A binder for this site had to solve a mixed chemical problem: a largely helical surface where greasy side chains lay among arginines and acidic groups, so that covering one kind meant accommodating the others. The target was a DUF86 domain-containing protein from Actinomycetes, and the binder was a nanobody. All structures and outcomes described here came from computation, and none was measured in an experiment.

Target sequence: MNDRDERSLREIVRLCDDGARLAGRGHEWYVSDDLNTPGLAAESIIIKIGENVARLSDETTAVSPQVPWSSIKRMRDRLAHHYEATDYDAVWATISIDLPRVRAEIAPLLPESPNG

Starting nanobody, numbered sequentially rather than by an antibody scheme: QVQLVESGGGLVQVGGSLRLSCVVSGSLGFLDNFGWYRQAPGKRREMVADISAGYPTKYAGSVKGRFTISRDNAKKTSYLQMNNVKPEDTGVYYCRLDRPTDYWGQGTQVTVSS

In silico complex, binder last:
């Protein structure tokens, strides 16, 4: 794993942790804001994760085939291009369920890094 | 471990409707992709419908306009609504979950009679 891929993976872990903190405030809070600030923040986190995934070499992604690399990139493309109205329930499911699983698969690839 | 349980198969008359269900054990996230496949006797398993994150739903040409795939994450379930069924729709229908390791159900038989 080259240094660039390591930096990208560390950024993905950090962004997953940001998503977990956002999700930790609860779904009731997430849907209650009339400016949709939580939804926009979660969306930005997912887009940034997808950008970092897109920069990874095939060698690096092959080490963890359980991570849905291509689905993450496709989600980023959809959100960034605004081809359809964003489904903020799907955004919530991503940050609250998918990202913790992604983090758990990626963190062991990194040398002696804090979990969290 | 992930297990998939299909249900809703059975006998249906030509032009009728049937709804198949696939329930997932364990957690289900948005990035987990569902597909429905079918296999007629003596033929290869073929894709019928796919619901994948970030993409429009996809259908085999032979079922487009007649079948609808959907998902309910709260119930951890994918549905295949089969309308206006034809004899060629007869076969065993399989649910697929791509996580991204593929998980398959055991299948549910659909038989279309005239």
């Amino acid at each position: 794993m080259n240094d660039r891929d390591e930096r990208s993976l560390r950024e993905i872990v950090r962004l997953c942790d940001d998503g977990a903190r956002l999700a930790g405030r609860g779904h009731e809070w997430y849907v209650s804001d009339d400016l949709n600030t939580p939804g926009l923040a979660a969306e930005s986190i997912i887009i940034k994760i997808g950008e970092n995934v897109a920069r990874l070499s095939d060698e690096t992604t092959a080490v963890s085939p359980q991570v849905p690399w291509s689905s993450i990139k496709r989600m980023r493309d959809r959100l960034a291009h605004h081809y359809e109205a964003t489904d903020y329930d799907a955004v919530w499911a991503t940050i609250s369920i998918d990202l913790p699983r992604v983090r758990a698969e990626i963190a062991p690839l990194l040398p002696e890094s804090p979990n969290g | 471990q992930v297990q998939l349980v299909e249900s809703g198969g059975g006998l249906v008359q030509v032009g009728g409707s049937l709804r198949l269900s696939c329930v997932v054990s364990g957690s289900l996230g948005f990035l987990d992709n569902f597909g429905w496949y079918r296999q007629a006797p003596g033929k290869r398993r073929e894709m019928v419908a796919d619901i994948s994150a970030g993409y429009p739903t996809k259908y085999a040409g032979s079922v487009k306009g007649r079948f609808t795939i959907s998902r309910d994450n709260a119930k951890k379930t994918s549905y295949l609504q089969m309308n206006n069924v034809k004899p060629e729709d007869t076969g065993v229908y399989y649910c697929r979950l791509d996580r991204p390791t593929d998980y398959w159900g055991q299948g549910t038989q659909v038989t279309v009679s005239s």

In the starting model, the binder's CDR1 loop lay against target Ser71, Met75, Ala90 and Asp98 and formed a salt bridge with target Arg101. CDR2 reached target Arg74, and CDR3 covered the target loop from Gln66 to Pro68. Each candidate carried several swaps, all in the binder, and was compared with the parent sequence, meaning the best design up to that point.

The first candidate combined Phe30Leu and Arg99Glu. Phe30 had rested on target Met75 and Ala90, with a backbone hydrogen bond to target Asp98, while Arg99 sat near the like charge of target Arg101. The candidate was predicted to bind more loosely than the parent sequence. It could not be placed reliably on the target. Any benefit from reversing the charge may have been outweighed by losing the broad aromatic ring.

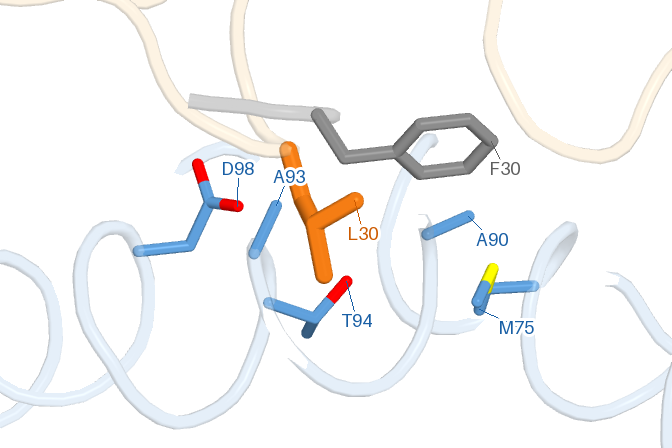
Phe30Leu, laid onto the parent's pose near target Met75, Ala90 and Asp98, with the old side chain gray, the new one orange and target residues blue. In every panel, a dashed line is a polar contact in that particular model; some don't hold up in repeat predictions, and the text doesn't count them.

Next came Leu28Val, Gly29His, Leu31Tyr and Pro100Thr. Leu28 and Gly29 had only grazed the target near Ile97. Leu31 lay against target Ser71, Met75 and Asp98, its backbone bonded to the last, and Pro100 covered the target loop. The prediction was a setback. No dependable pose emerged, possibly because larger side chains crowded the CDR1 contact.

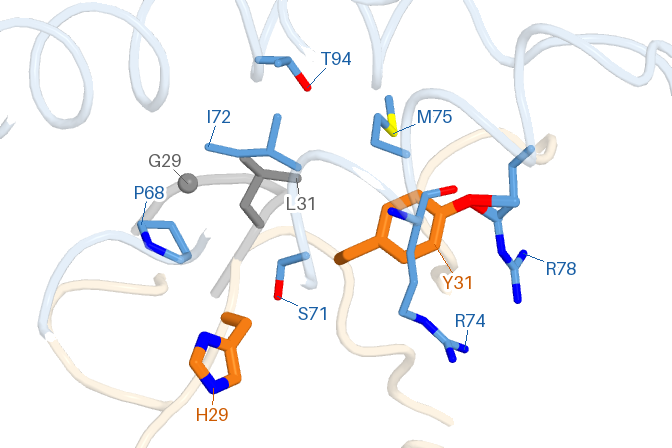
Leu31Tyr and Gly29His, with target Ser71, Ile72, Met75 and Thr94.

Ser52Asp and Arg99Tyr replaced a CDR2 serine with no lasting contact and the CDR3 arginine beside target Arg101. Together they improved predicted binding. The pose shifted, and Asp52 formed a salt bridge with target Arg74 and a hydrogen bond to Ser71. Tyr99 spread over the target loop and Arg101, hydrogen bonding to that arginine's backbone. Binder Leu31 gained target Ile72, while Pro100 lost target Pro68. Adding an attraction and removing a repulsion could both have helped, and both swaps entered the parent sequence.

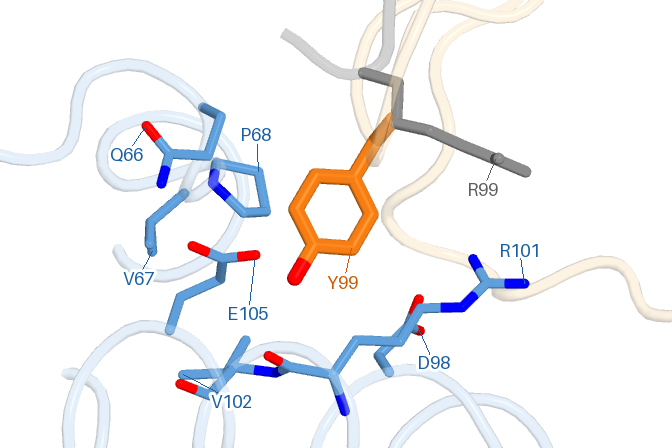
Arg99Tyr, with target Gln66, Val67, Pro68 and Arg101.

Leu31Ile and Tyr99Phe were chemically modest swaps. Leu31 now touched target Pro68, Ser71, Ile72, Met75 and Asp98, and Tyr99 held the contacts just described. Relative to the parent sequence, the modelled interaction was much weaker. The binding arrangement became uncertain. Phenylalanine lacks tyrosine's hydroxyl and isoleucine branches closer to the backbone than leucine, so either could have disturbed a close fit.

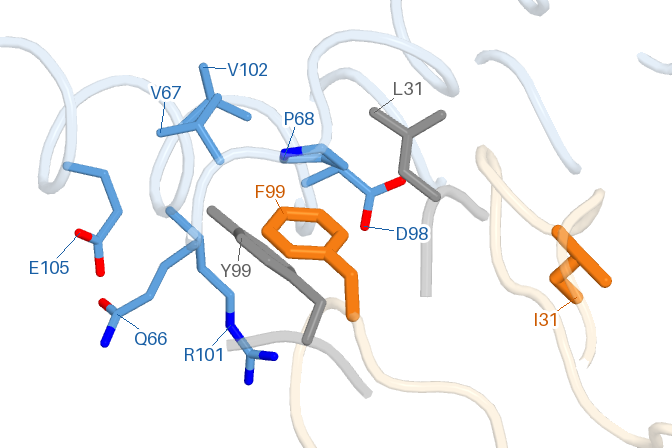
Tyr99Phe and Leu31Ile, with target Pro68, Asp98 and Arg101.

Another candidate carried Leu28Val, Asp32Tyr, Asn33Asp and Tyr55Gly. Leu28 had brushed target Ala93 and Ile97, and Asn33 had brushed Ser71. Asp32 paired with target Arg101 but lay close to the like charge of Asp98, and Tyr55 now leaned on target Arg78. Against the parent sequence, predicted binding was weaker. With no trustworthy pose, the cause stayed unclear, though both a salt bridge and a packing ring had been removed.

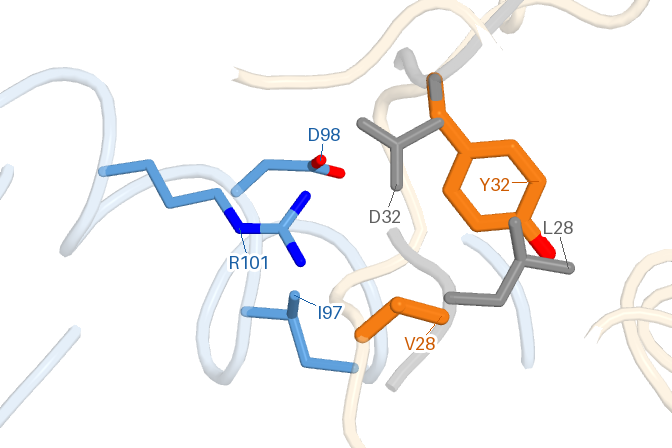
Leu28Val and Asp32Tyr, laid onto the parent's pose by target Ile97, Asp98 and Arg101.

Leu31Tyr, Asp32Arg, Ala53His and Tyr55Asp altered the leucine on target Met75, the aspartate paired with Arg101, an alanine skimming Ser71 and Arg78, and the ring on Arg78. This binder was predicted to be looser than its parent. In a shifted pose, Arg32 paired with target Asp98, His53 met Arg74 and Tyr31 turned to Arg78, while Asp55 found no partner. Binder Ser27 and Phe30 gained contacts, but Phe30 left target Ala90, Asp52 lost its packing on Arg74, and Tyr99 lost its packing on Arg101. The new contacts apparently did not repay the loss of the old fit, including Leu31's nonpolar contacts.

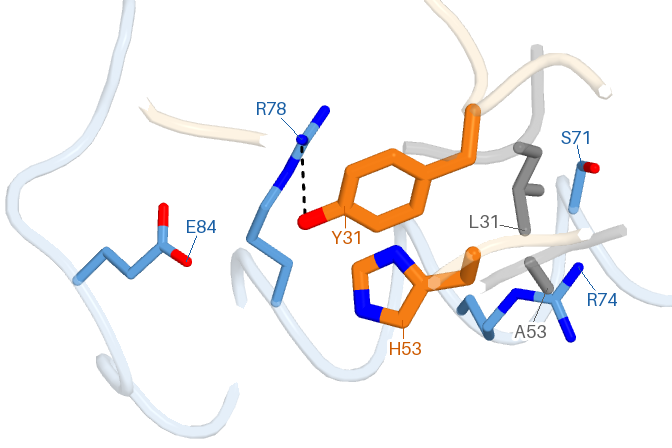
Leu31Tyr and Ala53His, with the old binder laid onto the new pose by target Ser71, Arg74 and Arg78.

Leu28Ile, Asp52Ser and Asp98Glu changed the marginal Leu28, the aspartate bound to target Ser71 and Arg74, and the binder's own Asp98, which had no stable target contact. The computed result was a large setback. The model found no convincing placement. Losing the salt bridge to target Arg74 was a plausible cause, although it was not tested alone.

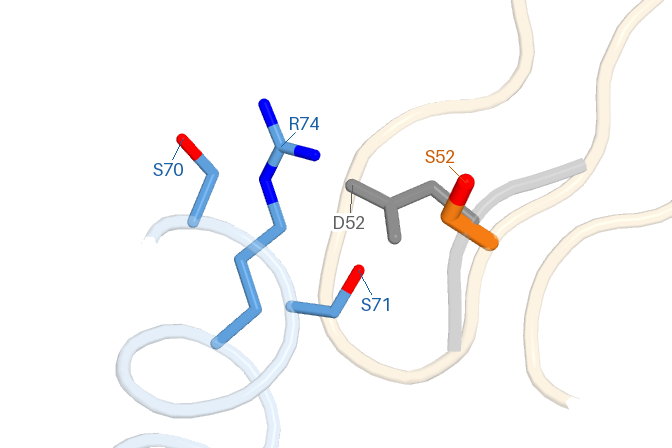
Asp52Ser, laid onto the parent's pose beside target Ser71 and Arg74.

Leu28Ile was then combined with Asp32Ile and Tyr55Ala. The old residues had grazed target Ile97, paired with Arg101 and leaned on Arg78, respectively. These swaps greatly impaired predicted binding. The pose was unresolved, and two interactions with target arginines had perhaps been given up with nothing to replace them.

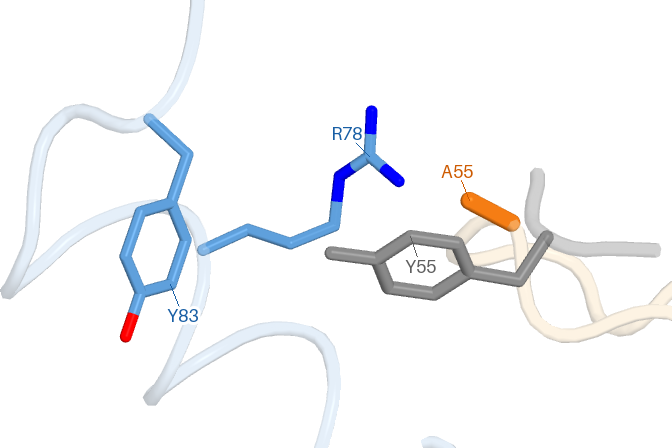
Tyr55Ala, laid onto the parent's pose near target Arg78 and Tyr83.

Leu28Ile, Ala53Gly and Thr101Ser concerned peripheral positions. Leu28 and Ala53 had made only glancing contacts, and Thr101 had no persistent one. Relative to the parent sequence, the interaction was predicted to be much weaker. No reliable pose was found, and the old contacts did not explain so large a drop.

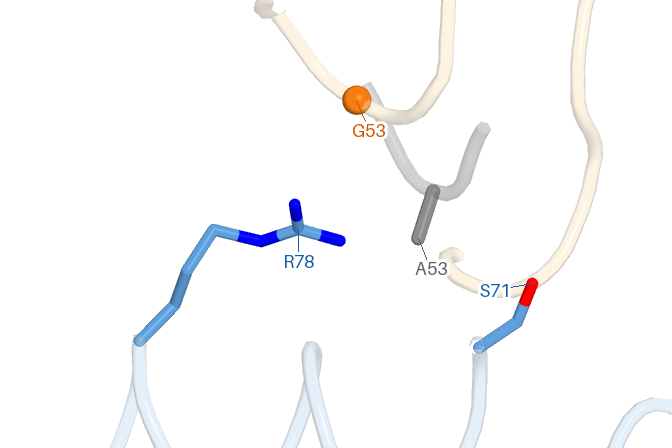
Ala53Gly, with target Ser71 and Arg78.

Asp32Pro and Tyr55Trp replaced the partners of target Arg101 and Arg78. Against the parent sequence, computed binding was far weaker. The nanobody again lacked a well-defined placement. Proline may have strained the CDR1 backbone, or the larger tryptophan may have fitted poorly.

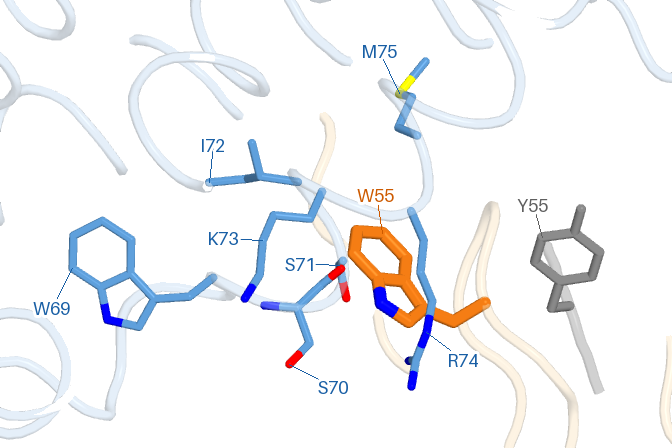
Tyr55Trp, laid onto the parent's pose near target Ser71, Arg74 and Met75.

Leu28Met, Phe30Arg and Tyr55Phe changed the leucine at the edge of the site, the ring on target Met75 and Ala90, and the ring on Arg78. The candidate was expected to bind much more loosely than its parent. Its pose could not be established. A charged arginine was probably a poor match for the nonpolar patch that Phe30 had covered.

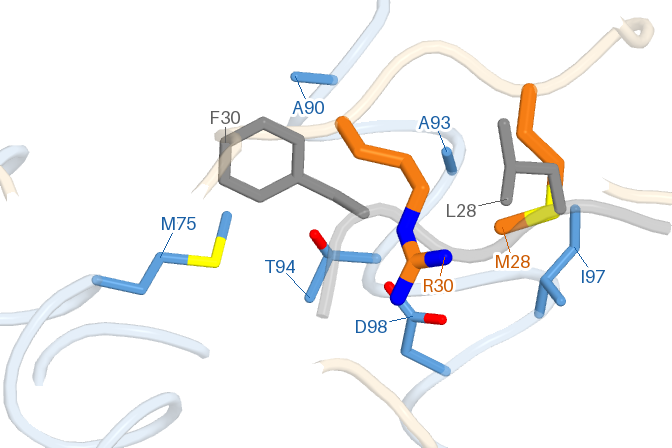
Phe30Arg and Leu28Met, with target Met75, Ala90 and Ile97.

In the candidate with Tyr55Lys, Pro56Val and Pro100Phe, the old tyrosine had lain on target Arg78, Pro56 had no regular contact, and Pro100 only skimmed target Gln66. The prediction was an improvement. The pose moved, and Phe100 settled against target Val67, Pro68, Arg101, Val102 and Glu105, while Lys55 and Val56 made no sustained contact. Binder Tyr99 gained a hydrogen bond to target Asp98. Asp32 lost both its salt bridge and its nearby repulsion, and Asp52 lost its packing on target Arg74 but kept the charge pair. The ring's fit between loop and helix was the likeliest source of the gain, and all three swaps joined the parent sequence.

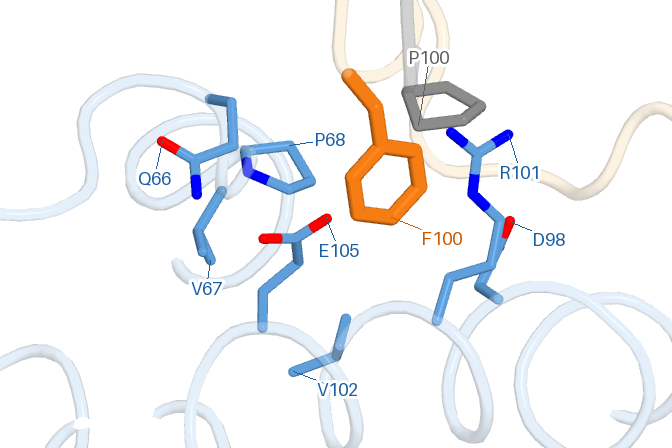
Pro100Phe, with target Val67, Pro68, Arg101, Val102 and Glu105.

Phe34Ile, Asp52Asn, Gly54Asn and Phe100Val followed. Phe34 had no steady partner on the target, Asp52 paired with Arg74, Gly54 grazed Arg78, and Phe100 lay between loop and helix. The swaps sharply impaired modelled binding. No credible pose remained, perhaps because asparagine could not supply Asp52's charge and valine could not match Phe100's reach.

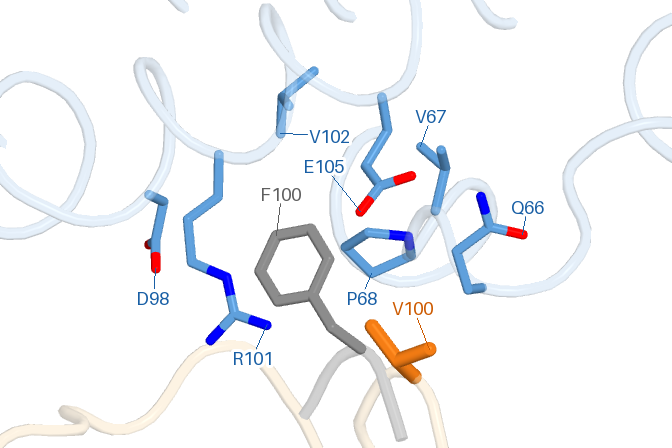
Phe100Val, laid onto the parent's pose by target Val67, Pro68, Arg101 and Val102.

Leu28Val, Asp32Tyr, Gly54Leu and Lys58Asn acted on lightly engaged positions. Leu28 brushed target Ile97, Gly54 brushed Arg78, and Asp32 and Lys58 had no lasting contacts. Relative to the parent sequence, the predicted interaction was much stronger. Leu54 nestled against target Arg74, Met75 and Arg78, with a backbone hydrogen bond to Arg78. Val28 still only brushed the target, and Tyr32 and Asn58 stayed unengaged. This pointed to Leu54, since leucine can pack against methionine and the hydrocarbon stems of arginines, although the swap was not isolated. All four swaps were carried forward.

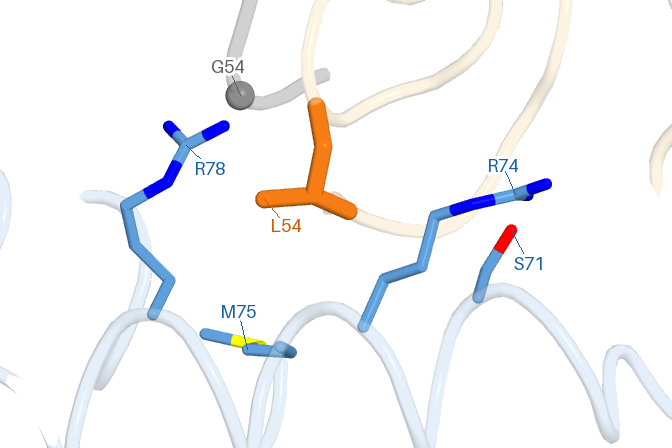
Gly54Leu, with target Arg74, Met75 and Arg78.

Phe30Met, Leu31Ile, Asp52Gly and Leu54Lys changed the ring on target Met75 and Ala90, the leucine on Pro68, Ser71 and Asp98, the partner of Arg74, and the leucine between the arginines. Against the parent sequence, predicted binding was far weaker. Met30 and Ile31 kept their backbone bonds to target Asp98, and Met30 added one to Arg78 but left Met75. Ile31 traded target Pro68 for Ile72 and Met75. Gly52 lost the salt bridge, and Lys54 touched target Asp77 instead. Removing an acid and adding a base beside two arginines probably hurt.

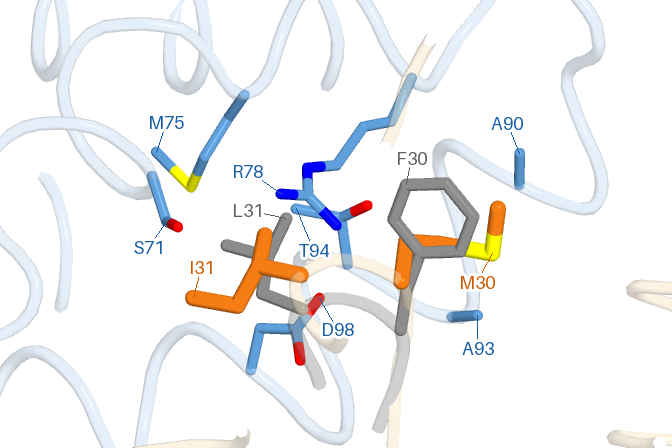
Leu31Ile and Phe30Met, with target Ser71, Met75, Ala90 and Asp98.

Val56Ile and Phe100Leu kept both positions hydrophobic. Val56 had by now come to rest on target Arg74, and Phe100 still spanned loop and helix. The computed outcome was a major setback. Ile56 moved to target Arg78, and Leu100 touched only the loop from Gln66 to Pro68, losing Arg101, Val102 and Glu105. Binder Leu31 exchanged target Ser71 for Thr94. Leucine seemed too small to bridge both surfaces, though the swap at 56 may have contributed.

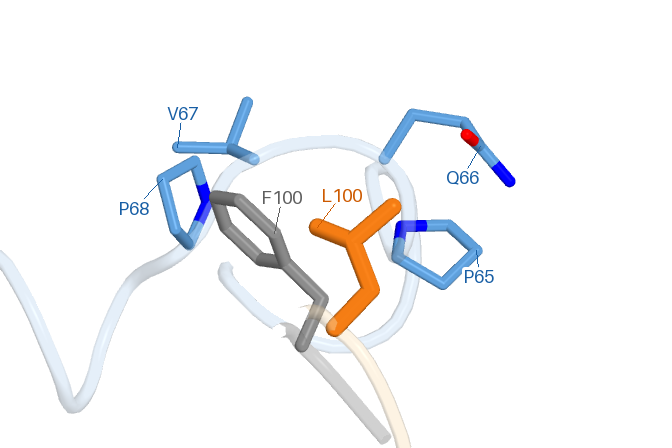
Phe100Leu, with the old binder laid onto the new pose by target Gln66, Val67 and Pro68.

Asn33Thr, Leu54Asn, Lys55Asp and Phe100Val replaced an asparagine grazing target Ser71, the leucine on Arg74, Met75 and Arg78, an unengaged lysine, and the CDR3 ring by Val67 and Val102. They severely impaired predicted binding. The model gave no secure pose, plausibly because two hydrophobic anchors had been removed together.

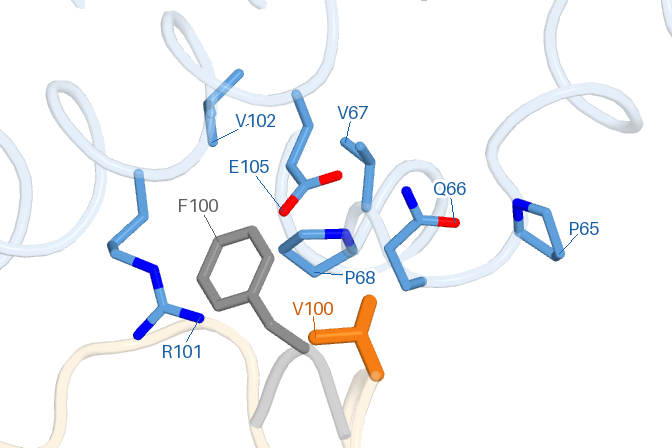
Phe100Val, laid onto the parent's pose near target Val67, Pro68, Arg101 and Glu105.

The best design overall carried Leu28Val, Asp32Tyr, Ser52Asp, Gly54Leu, Tyr55Lys, Pro56Val, Lys58Asn, Arg99Tyr and Pro100Phe. It was predicted to bind far better than the starting nanobody, with a confidently modelled interface.

Final sequence: QVQLVESGGGLVQVGGSLRLSCVVSGSVGFLYNFGWYRQAPGKRREMVADIDALKVTNYAGSVKGRFTISRDNAKKTSYLQMNNVKPEDTGVYYCRLDYFTDYWGQGTQVTVSS

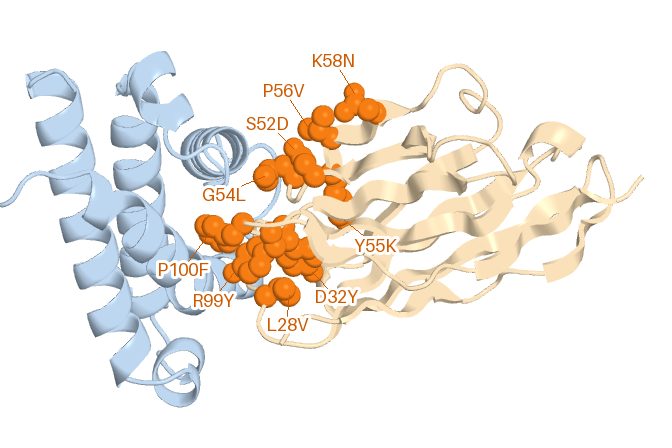
The whole final complex, with the target pale blue, the binder pale orange and the side chains that differ from the start as orange spheres.

The predictions favored an interface shared among all three binder loops, though no swap was tested alone. In CDR1, they favored Phe30 on target Met75 and Ala90 and Leu31 on target Pro68 and Ser71, both with backbone hydrogen bonds to target Asp98. In CDR2, they favored an acid at 52 to pair with target Arg74, leucine at 54 against target Met75 and the neighboring arginines, and valine at 56 on Arg74. In CDR3, they favored tyrosine at 99, hydrogen bonded to target Asp98, and an aromatic ring at 100 reaching from target Val67 and Pro68 to Arg101, Val102 and Glu105. They argued against replacing Phe30 or Leu31, even with similar residues, and against removing the charge at 52, making 54 polar or basic, or shrinking the ring at 100.